Target, a DUF6916 domain-containing protein from an unclassified Sphingomonas: MLDRMLTYEEFEPHVGTDFTVVHAGDTPIILNLLEATALKKFGGEDSRAPFGLLFQSSYQDVIPQQLFTLQHDAMGKLGIFLVPTAQNATGTQYYATFN

Starting design, a 75-residue minibinder: SAEYRFRRLAETAYLYAEYLKKRPGSKAFARKTLKRVLEDFLRKVRRYAGEAYMEEAERIARELLRELEEALARQ

Backbone model:
Amino acid sequence: MLDRMLTYEEFEPHVGTDFTVVHAGDTPIILNLLEATALKKFGGEDSRAPFGLLFQSSYQDVIPQQLFTLQHDAMGKLGIFLVPTAQNATGTQYYATFN
Amino acid sequence: SAEYRFRRLAETAYLYAEYLKKRPGSKAFARKTLKRVLEDFLRKVRRYAGEAYMEEAERIARELLRELEEALARQ
Repeated sequence: MLDRMLTYEEFEPHVGTDFTVVHAGDTPIILNLLEATALKKFGGEDSRAPFGLLFQSSYQDVIPQQLFTLQHDAMGKLGIFLVPTAQNATGTQYYATFN
Repeated sequence: SAEYRFRRLAETAYLYAEYLKKRPGSKAFARKTLKRVLEDFLRKVRRYAGEAYMEEAERIARELLRELEEALARQ
């Protein structure tokens, strides 16, 4: 997160869209936002609901958990801490938690 | 506050449990992953929120494991 408070509601309209990993190398890594899930029961009056984001990549190599800088056509540049959590025939999946 | 730290740790555990219920893939993978997440949760509660929260943390962990088993049984 690049120092702004991100919410479930900001991400939910963008489920199904691609985020691009910004890195020093020239090889693009694309992360598709497969799901956004909120724990609405835990959200307070003045606090955001905790939520999680599931990303699917087409890149089979596992990138270690770290803060990724992502670029999105509508949301701009974002810093998101991603943890590799699964692999499938398409590639490695990553999960982010926000609370 | 210790209460705030406890709440945030619990929220992370709940988020992983929700993810695993939706994406079980292999039942063994989901069980193993949630157990690791919950062991980490309990360790962090003791360290960062304190012993006073451990009874509630253990209750939450048991509940999340039960809910995962129920979700897996429906598959």

The site was a β-sheet surface on the target, including E35, L54, V83, T85, Y95 and T97, bordered by loop residues such as F42, P50, Q65 and N99. The binder's first helix lay across it, with R8 and T12 at target N99, and L15, Y16 and Y19 against the sheet. All structures and binding outcomes here were predicted by computer, and none was measured. Each candidate carried mutations in the reference, the best binder up to that point, and was compared with it.

## Candidate 1: R8K

Binder R8, in helix 1, packed against target N99 and hydrogen-bonded to it through both backbone and side chain. With R8K, the predicted interaction was essentially undisturbed, and the reference was retained. K8 kept the packing and the bond from its own backbone, suggesting that arginine's additional bonds contributed little.

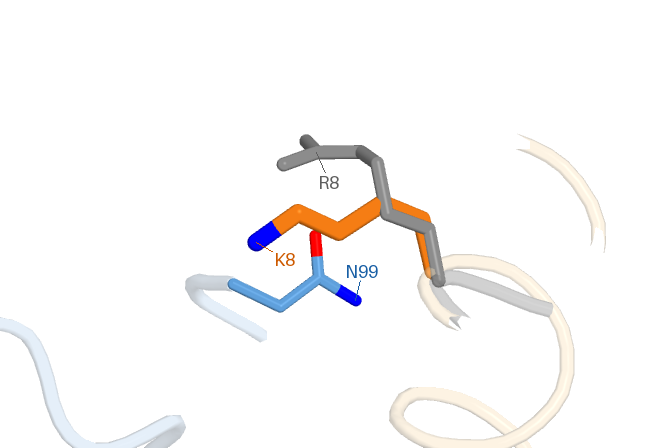
R8K beside target N99, with the old side chain in gray, the new one in orange and target residues in blue. Throughout, dashed lines are the polar contacts of just the one model drawn; a bond that most other predictions lack is treated as absent in the text.

## Candidate 2: Y19H

Binder Y19, in helix 1, rested on target L54, T85 and Y95 and hydrogen-bonded to T85. When Y19H was introduced, predicted affinity rose, and this candidate became the reference. H19 made the same contacts, so they did not explain the gain. The smaller ring may have fitted the sheet more comfortably while still offering T85 a polar partner.

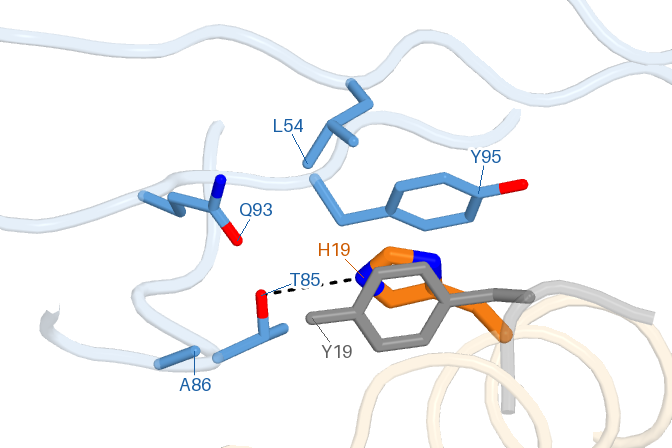
Y19H with target L54, T85 and Y95.

## Candidate 3: G25Y

Binder G25, in the loop after helix 1, only grazed target A86. Variant G25Y showed a loss in predicted affinity and was dropped. Y25 packed against target A86, N88 and Q93 and hydrogen-bonded to Q93. The loss despite these added contacts may mean that the loop needed glycine's conformational freedom.

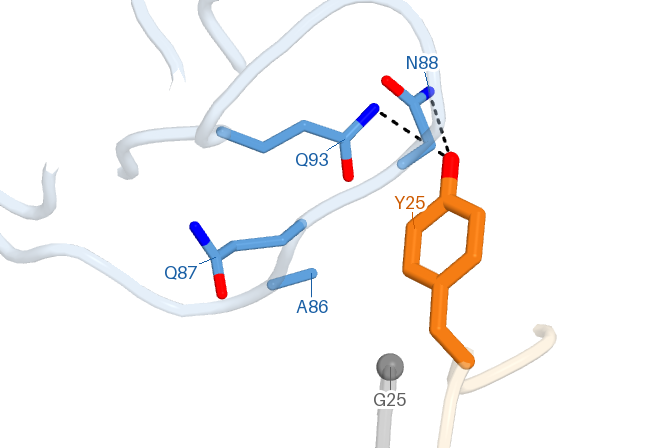
G25Y near target A86, N88 and Q93.

## Candidate 4: T12N+R23F

Binder T12, in helix 1, hydrogen-bonded to target N99, while loop residue R23 formed a salt bridge with target E35 and lay against L54. T12N+R23F undermined the modelled interaction and was not kept. N12 bonded to target T97 instead, and F23 touched E35 and L54 without a salt bridge. Leaving an acid beside a nonpolar ring was a plausible cost, although the mutations were not separated.

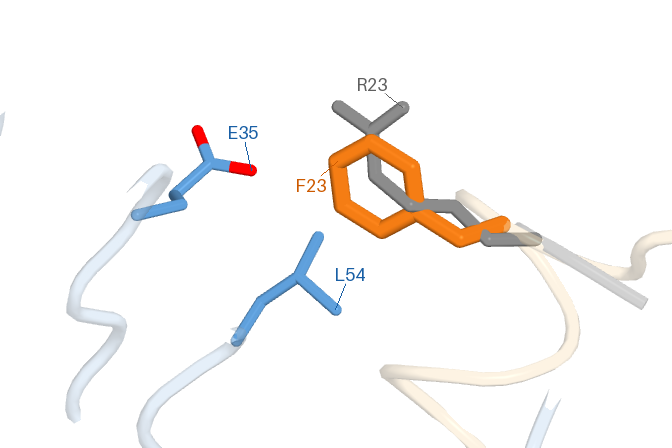
R23F with target E35 and L54.

## Candidate 5: T12S+R36Q

Binder T12 bonded to target N99, and R36, in helix 2, both packed against and hydrogen-bonded to target Q65. With T12S+R36Q in the binder, predicted affinity fell sharply, and the reference stood. S12 switched to target T97, and the shorter Q36 scarcely reached Q65. New bonds from binder T33 to the target P84 backbone and from binder D40 to Q65 apparently did not compensate. Either mutation could have been responsible.

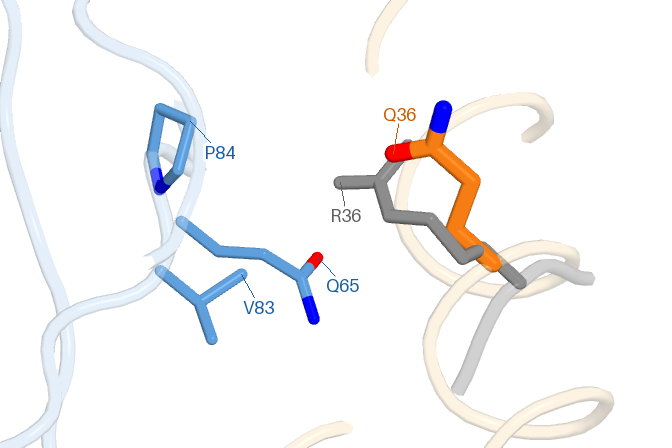
R36Q near target Q65, V83 and P84.

## Candidate 6: E11R+K22R

In helix 1, binder E11 lay against target P50, and K22 formed a salt bridge with target E35. Variant E11R+K22R showed no clear change in computed affinity and was not adopted. R11 touched P50 and N99, and R22 preserved the salt bridge. The charge reversal at position 11 was probably tolerated because that residue served mainly for packing.

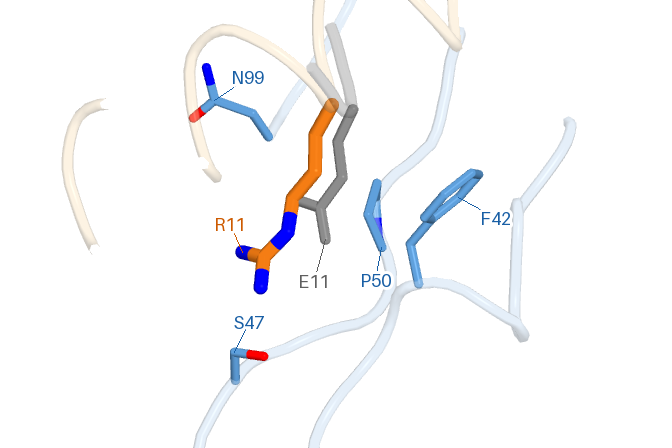
E11R among target F42, S47, P50 and N99.

## Candidate 7: Y4T+H19L

Binder Y4, early in helix 1, had no persistent target contact, whereas H19 packed on target L54, T85 and Y95 and bonded to T85. Y4T+H19L severely undermined the predicted interaction and was discarded. T4 also stayed clear of the target, while L19 retained only Y95, and binder R8 lost part of its hold on target N99. Leucine's inability to bond to T85 was a likely factor, though an indirect effect of Y4T remained possible.

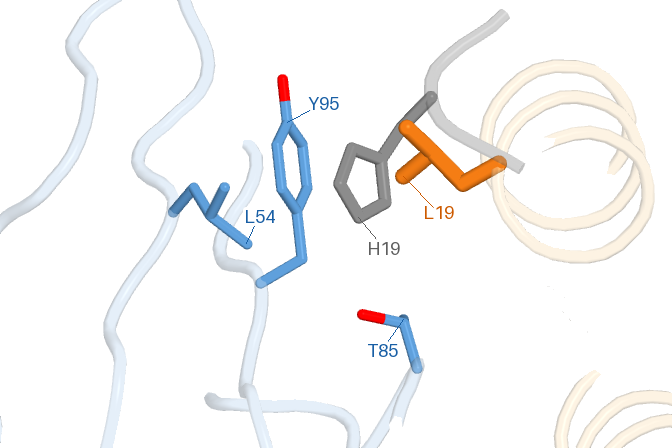
H19L with target L54, T85 and Y95.

## Candidate 8: R23K

Binder R23 paired with target E35 and leaned on L54. When R23K was introduced, predicted affinity held, leaving the reference unchanged. K23 reproduced both contacts, suggesting that either long, positive side chain could serve at this acidic edge.

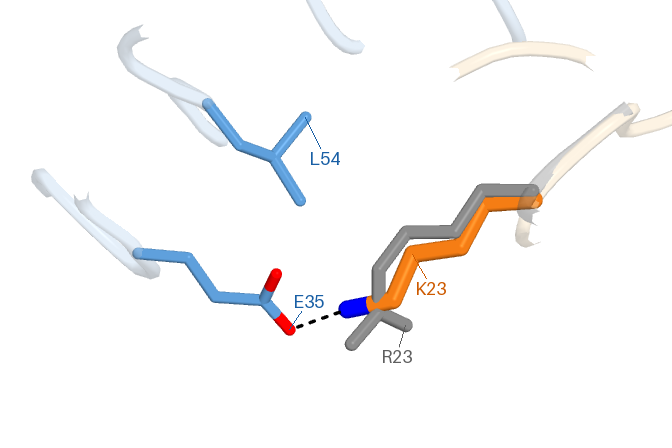
R23K beside target E35 and L54.

## Candidate 9: L9M+R36H

Binder L9, in helix 1, made no lasting contact with the target, and R36 bonded to and packed against target Q65. Variant L9M+R36H showed a loss in modelled affinity and was set aside. Neither new residue engaged the target consistently. Both shorter replacements for R36 had now lost the Q65 bond in designs that fared worse, suggesting that reach mattered, although each came with a second mutation.

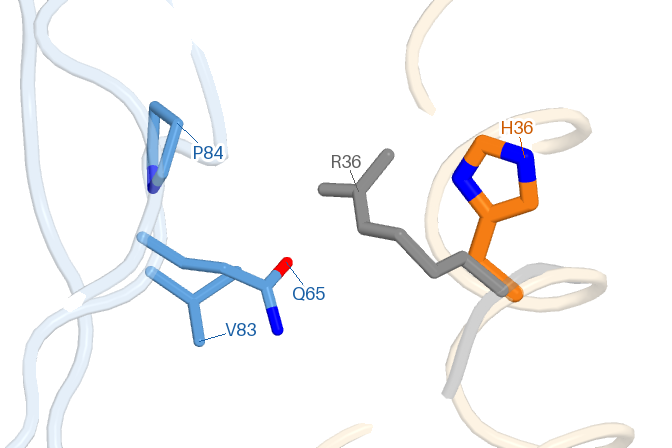
R36H near target Q65, V83 and P84.

## Candidate 10: H19M

Binder H19 sat on target L54, T85 and Y95, with a hydrogen bond to T85. Owing to H19M, the predicted interaction weakened, and histidine was retained. M19 packed against the same residues but lacked the bond. Binder Y16 also lost contact with target V83, and binder R36 lost its bond to target Q65. Together with the tyrosine and leucine variants, this suggested that position 19 favored a compact ring able to bond to T85.

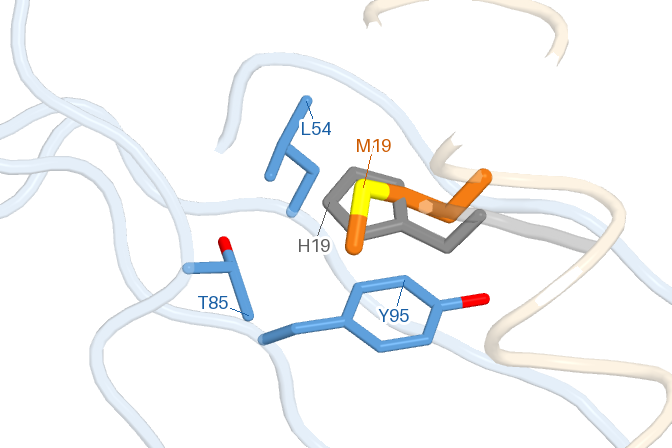
H19M against target L54, T85 and Y95.

## Candidate 11: L20I+F29Y

Binder L20, in helix 1, touched target T85, and F29, in helix 2, covered target P84, T85 and A86. With L20I+F29Y introduced, predicted affinity fell, and the pair was dropped. The packing partners were unchanged, and Y29 added a hydrogen bond to the P84 backbone. The contacts did not account for the loss, which might have reflected the cost of burying a hydroxyl or of placing a β-branched residue in the helix.

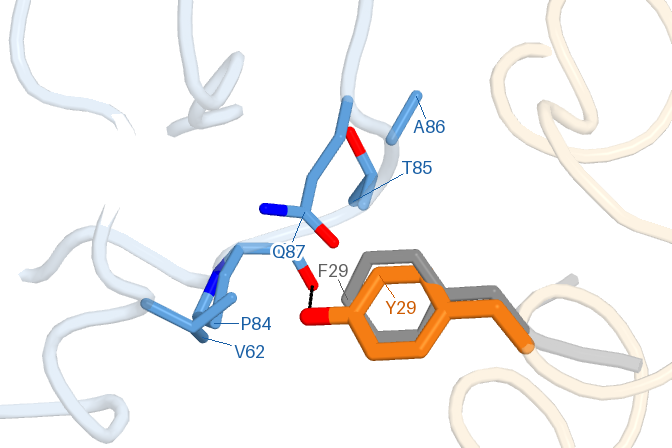
F29Y with target V62, P84, T85 and A86.

## Candidate 12: R8K+T33A

Binder R8 bonded to target N99 but, in this reference, also lay near the positive target R48. Binder T33, in helix 2, brushed target V83, P84 and T85. Variant R8K+T33A showed a large gain in predicted affinity and became the reference.

K8 still engaged N99 without the close approach to R48, and A33 lightly touched P84 and T85. Binder Y14 and L15 gained target F42, and binder F29 gained target V62. Meanwhile, binder E11 and L15 left target P50, and L15 also left F51. A smaller residue 33 may have let the helices settle differently, and lysine may have eased charge repulsion. R8K had been neutral alone, which pointed toward T33A, but that test preceded Y19H.

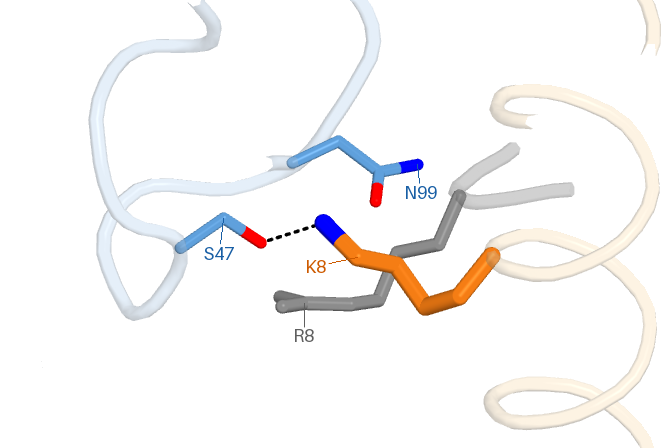
R8K near target S47 and N99.

## Candidate 13: F29M+A33I

Binder F29 now spanned target V62 and P84 through Q87, while A33 skimmed P84 and T85. F29M+A33I undermined the computed interaction and was not carried forward. M29 kept only T85 and A86, I33 packed on T85, and binder L15 returned from target F42 to P50 and F51. Losing the broad aromatic face, adding bulk at position 33, or both may have disturbed the fit.

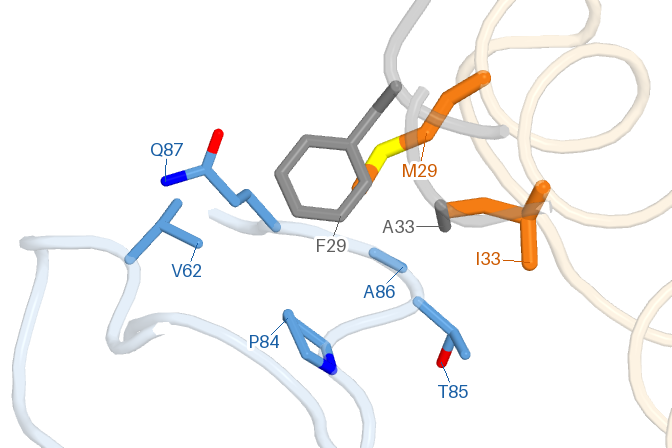
F29M+A33I with target V62, P84, T85, A86 and Q87.

## Candidate 14: T12N+R47E

Binder T12 hydrogen-bonded to target N99, and binder R47, in helix 2, had no regular target partner. With T12N+R47E in the binder, predicted affinity held, and the reference remained. N12 bonded to target T97 instead, apparently an even exchange. E47 stayed off the interface, which probably made its reversed charge unimportant.

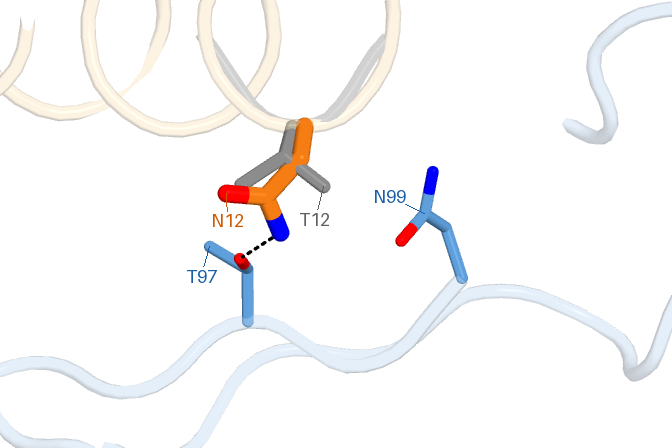
T12N beside target T97 and N99.

## Candidate 15: K44R

Binder K44, in helix 2, made only glancing contact with target F81. Variant K44R showed essentially no change in predicted affinity and was not adopted. R44 was equally peripheral, consistent with a conservative exchange at the rim of the interface.

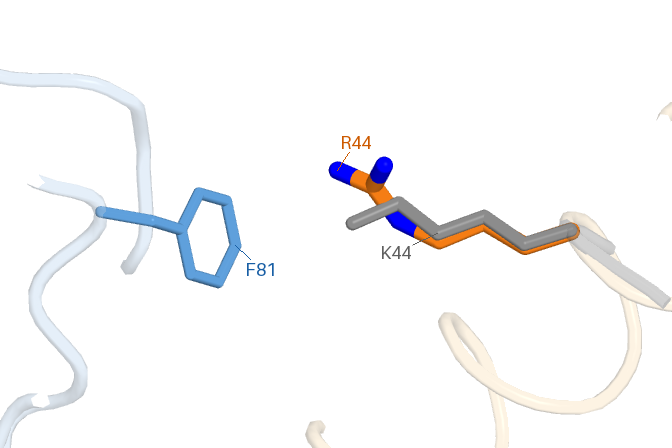
K44R near target F81.

## Candidate 16: K8R+R23Y

Binder K8 packed on target N99 and bonded to it through its backbone, while R23 by now only grazed target T85. K8R+R23Y greatly undermined the predicted interaction and was discarded. R8 regained a bond to the N99 backbone but again approached target R48. Y23 packed on target E35 and L54 and hydrogen-bonded to E35. Binder L15 lost target F42, and binder F29 lost target V62. Renewed repulsion or the bulky loop residue could have unsettled the arrangement, and their effects could not be separated.

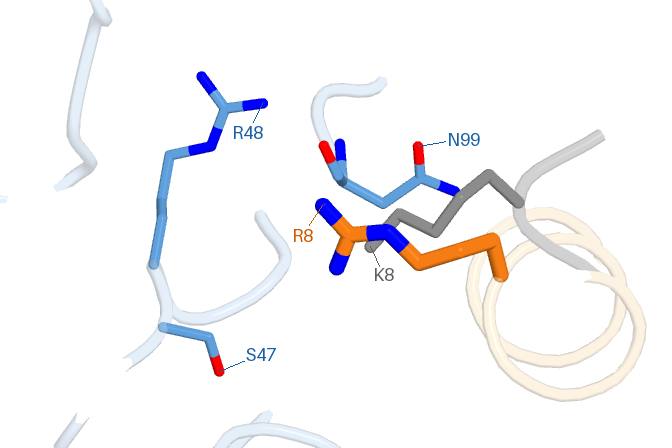
K8R with target S47, R48 and N99.

## Candidate 17: T12N+V37I

Binder T12 bonded to target N99, and V37, in helix 2, rested on target V83. When T12N+V37I was introduced, modelled affinity held, and the reference was kept. N12 again bonded to target T97, and I37 maintained the V83 contact. This hydrophobic patch seemed to accept an extra carbon without benefiting from it.

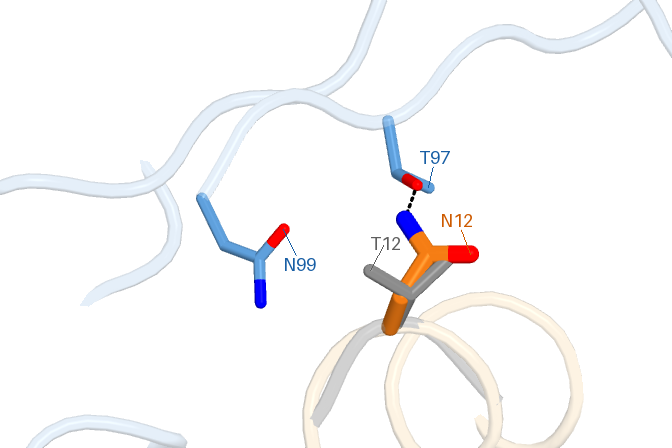
T12N with target T97 and N99.

## Candidate 18: A33M

Binder A33 lay in light contact with target P84 and T85. Variant A33M showed a large loss in predicted affinity, and alanine was retained. M33 only brushed target V83 and P84, and the binder shifted on the target. Binder L15, L20 and F29 lost target F42, T85 and V62, respectively. This single mutation suggested that position 33 needed to stay small, probably because a long side chain displaced the surrounding contacts.

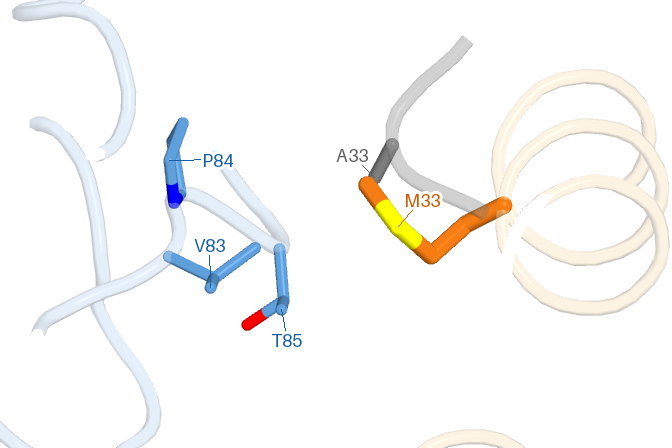
A33M beside target V83, P84 and T85.

## Candidate 19: T12N+Y16L

Binder T12 bonded to target N99, and Y16, one helical turn along, packed on target V83, Y95 and T97. T12N+Y16L reinforced the predicted interaction and became the reference. N12 now hydrogen-bonded to both T97 and N99, while L16 kept V83 and T97 but released Y95. In earlier pairings, N12 had bonded only to T97 and brought no gain. The smaller leucine may have allowed the amide to reach both partners, although Y16L was never tested alone.

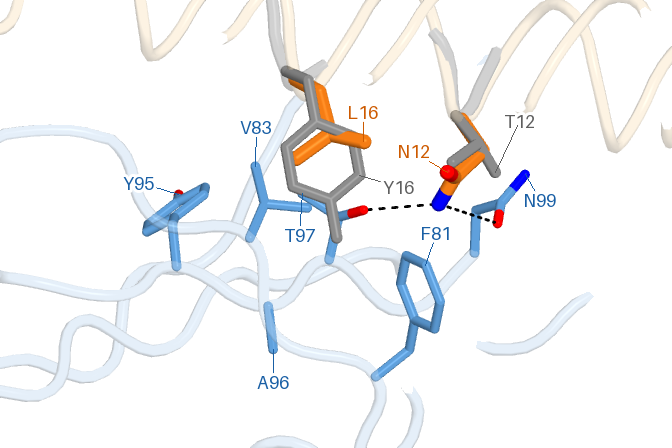
T12N+Y16L with target V83, Y95, T97 and N99.

## Final design

The best design was candidate 19, which carried R8K+T12N+Y16L+Y19H+T33A and was predicted, with a confidently modelled interface, to bind far better than the start.

Final sequence: SAEYRFRKLAENAYLLAEHLKKRPGSKAFARKALKRVLEDFLRKVRRYAGEAYMEEAERIARELLRELEEALARQ

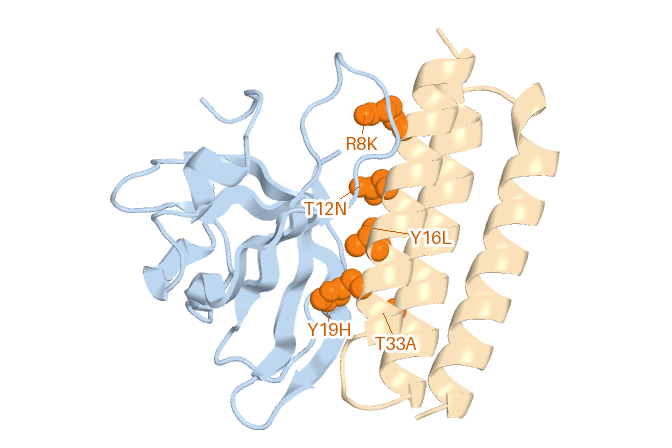
The final complex, with the target in pale blue, the binder in pale orange and the side chains that differ from the start as orange spheres.

## What the predictions favored

Along helix 1, the predictions favored a compact, hydrogen-bonding ring at binder position 19, facing target T85 and Y95. Histidine outperformed tyrosine, and both aliphatic replacements fared worse. Asparagine at 12, bonded to target T97 and N99, was favored in combination with leucine at 16, packed on target V83 and T97. Lysine at 8 engaged target N99 without crowding R48. Binder L15 supplied hydrophobic packing on target L39, F42 and T97, with E11 and Y14 also on F42, although positions 14 and 15 were never varied.

Along helix 2, the predictions favored alanine at binder position 33 and, on evidence from paired mutations, phenylalanine at 29 over target V62 and P84 through Q87, and arginine at 36 by target Q65. Valine or isoleucine at 37 covered target V83.

The clearest features to avoid were bulk at position 33, loss of the hydrogen bond at 19, and tyrosine in place of loop glycine 25. Aromatic residues at 23 appeared only in weaker designs, though always with another mutation. Exchanges between lysine and arginine at the rim changed little, and added contacts did not by themselves improve predicted affinity. Every retained mutation made a side chain smaller or left it similar in size, suggesting that this target favored a close fit with a few well-placed polar groups.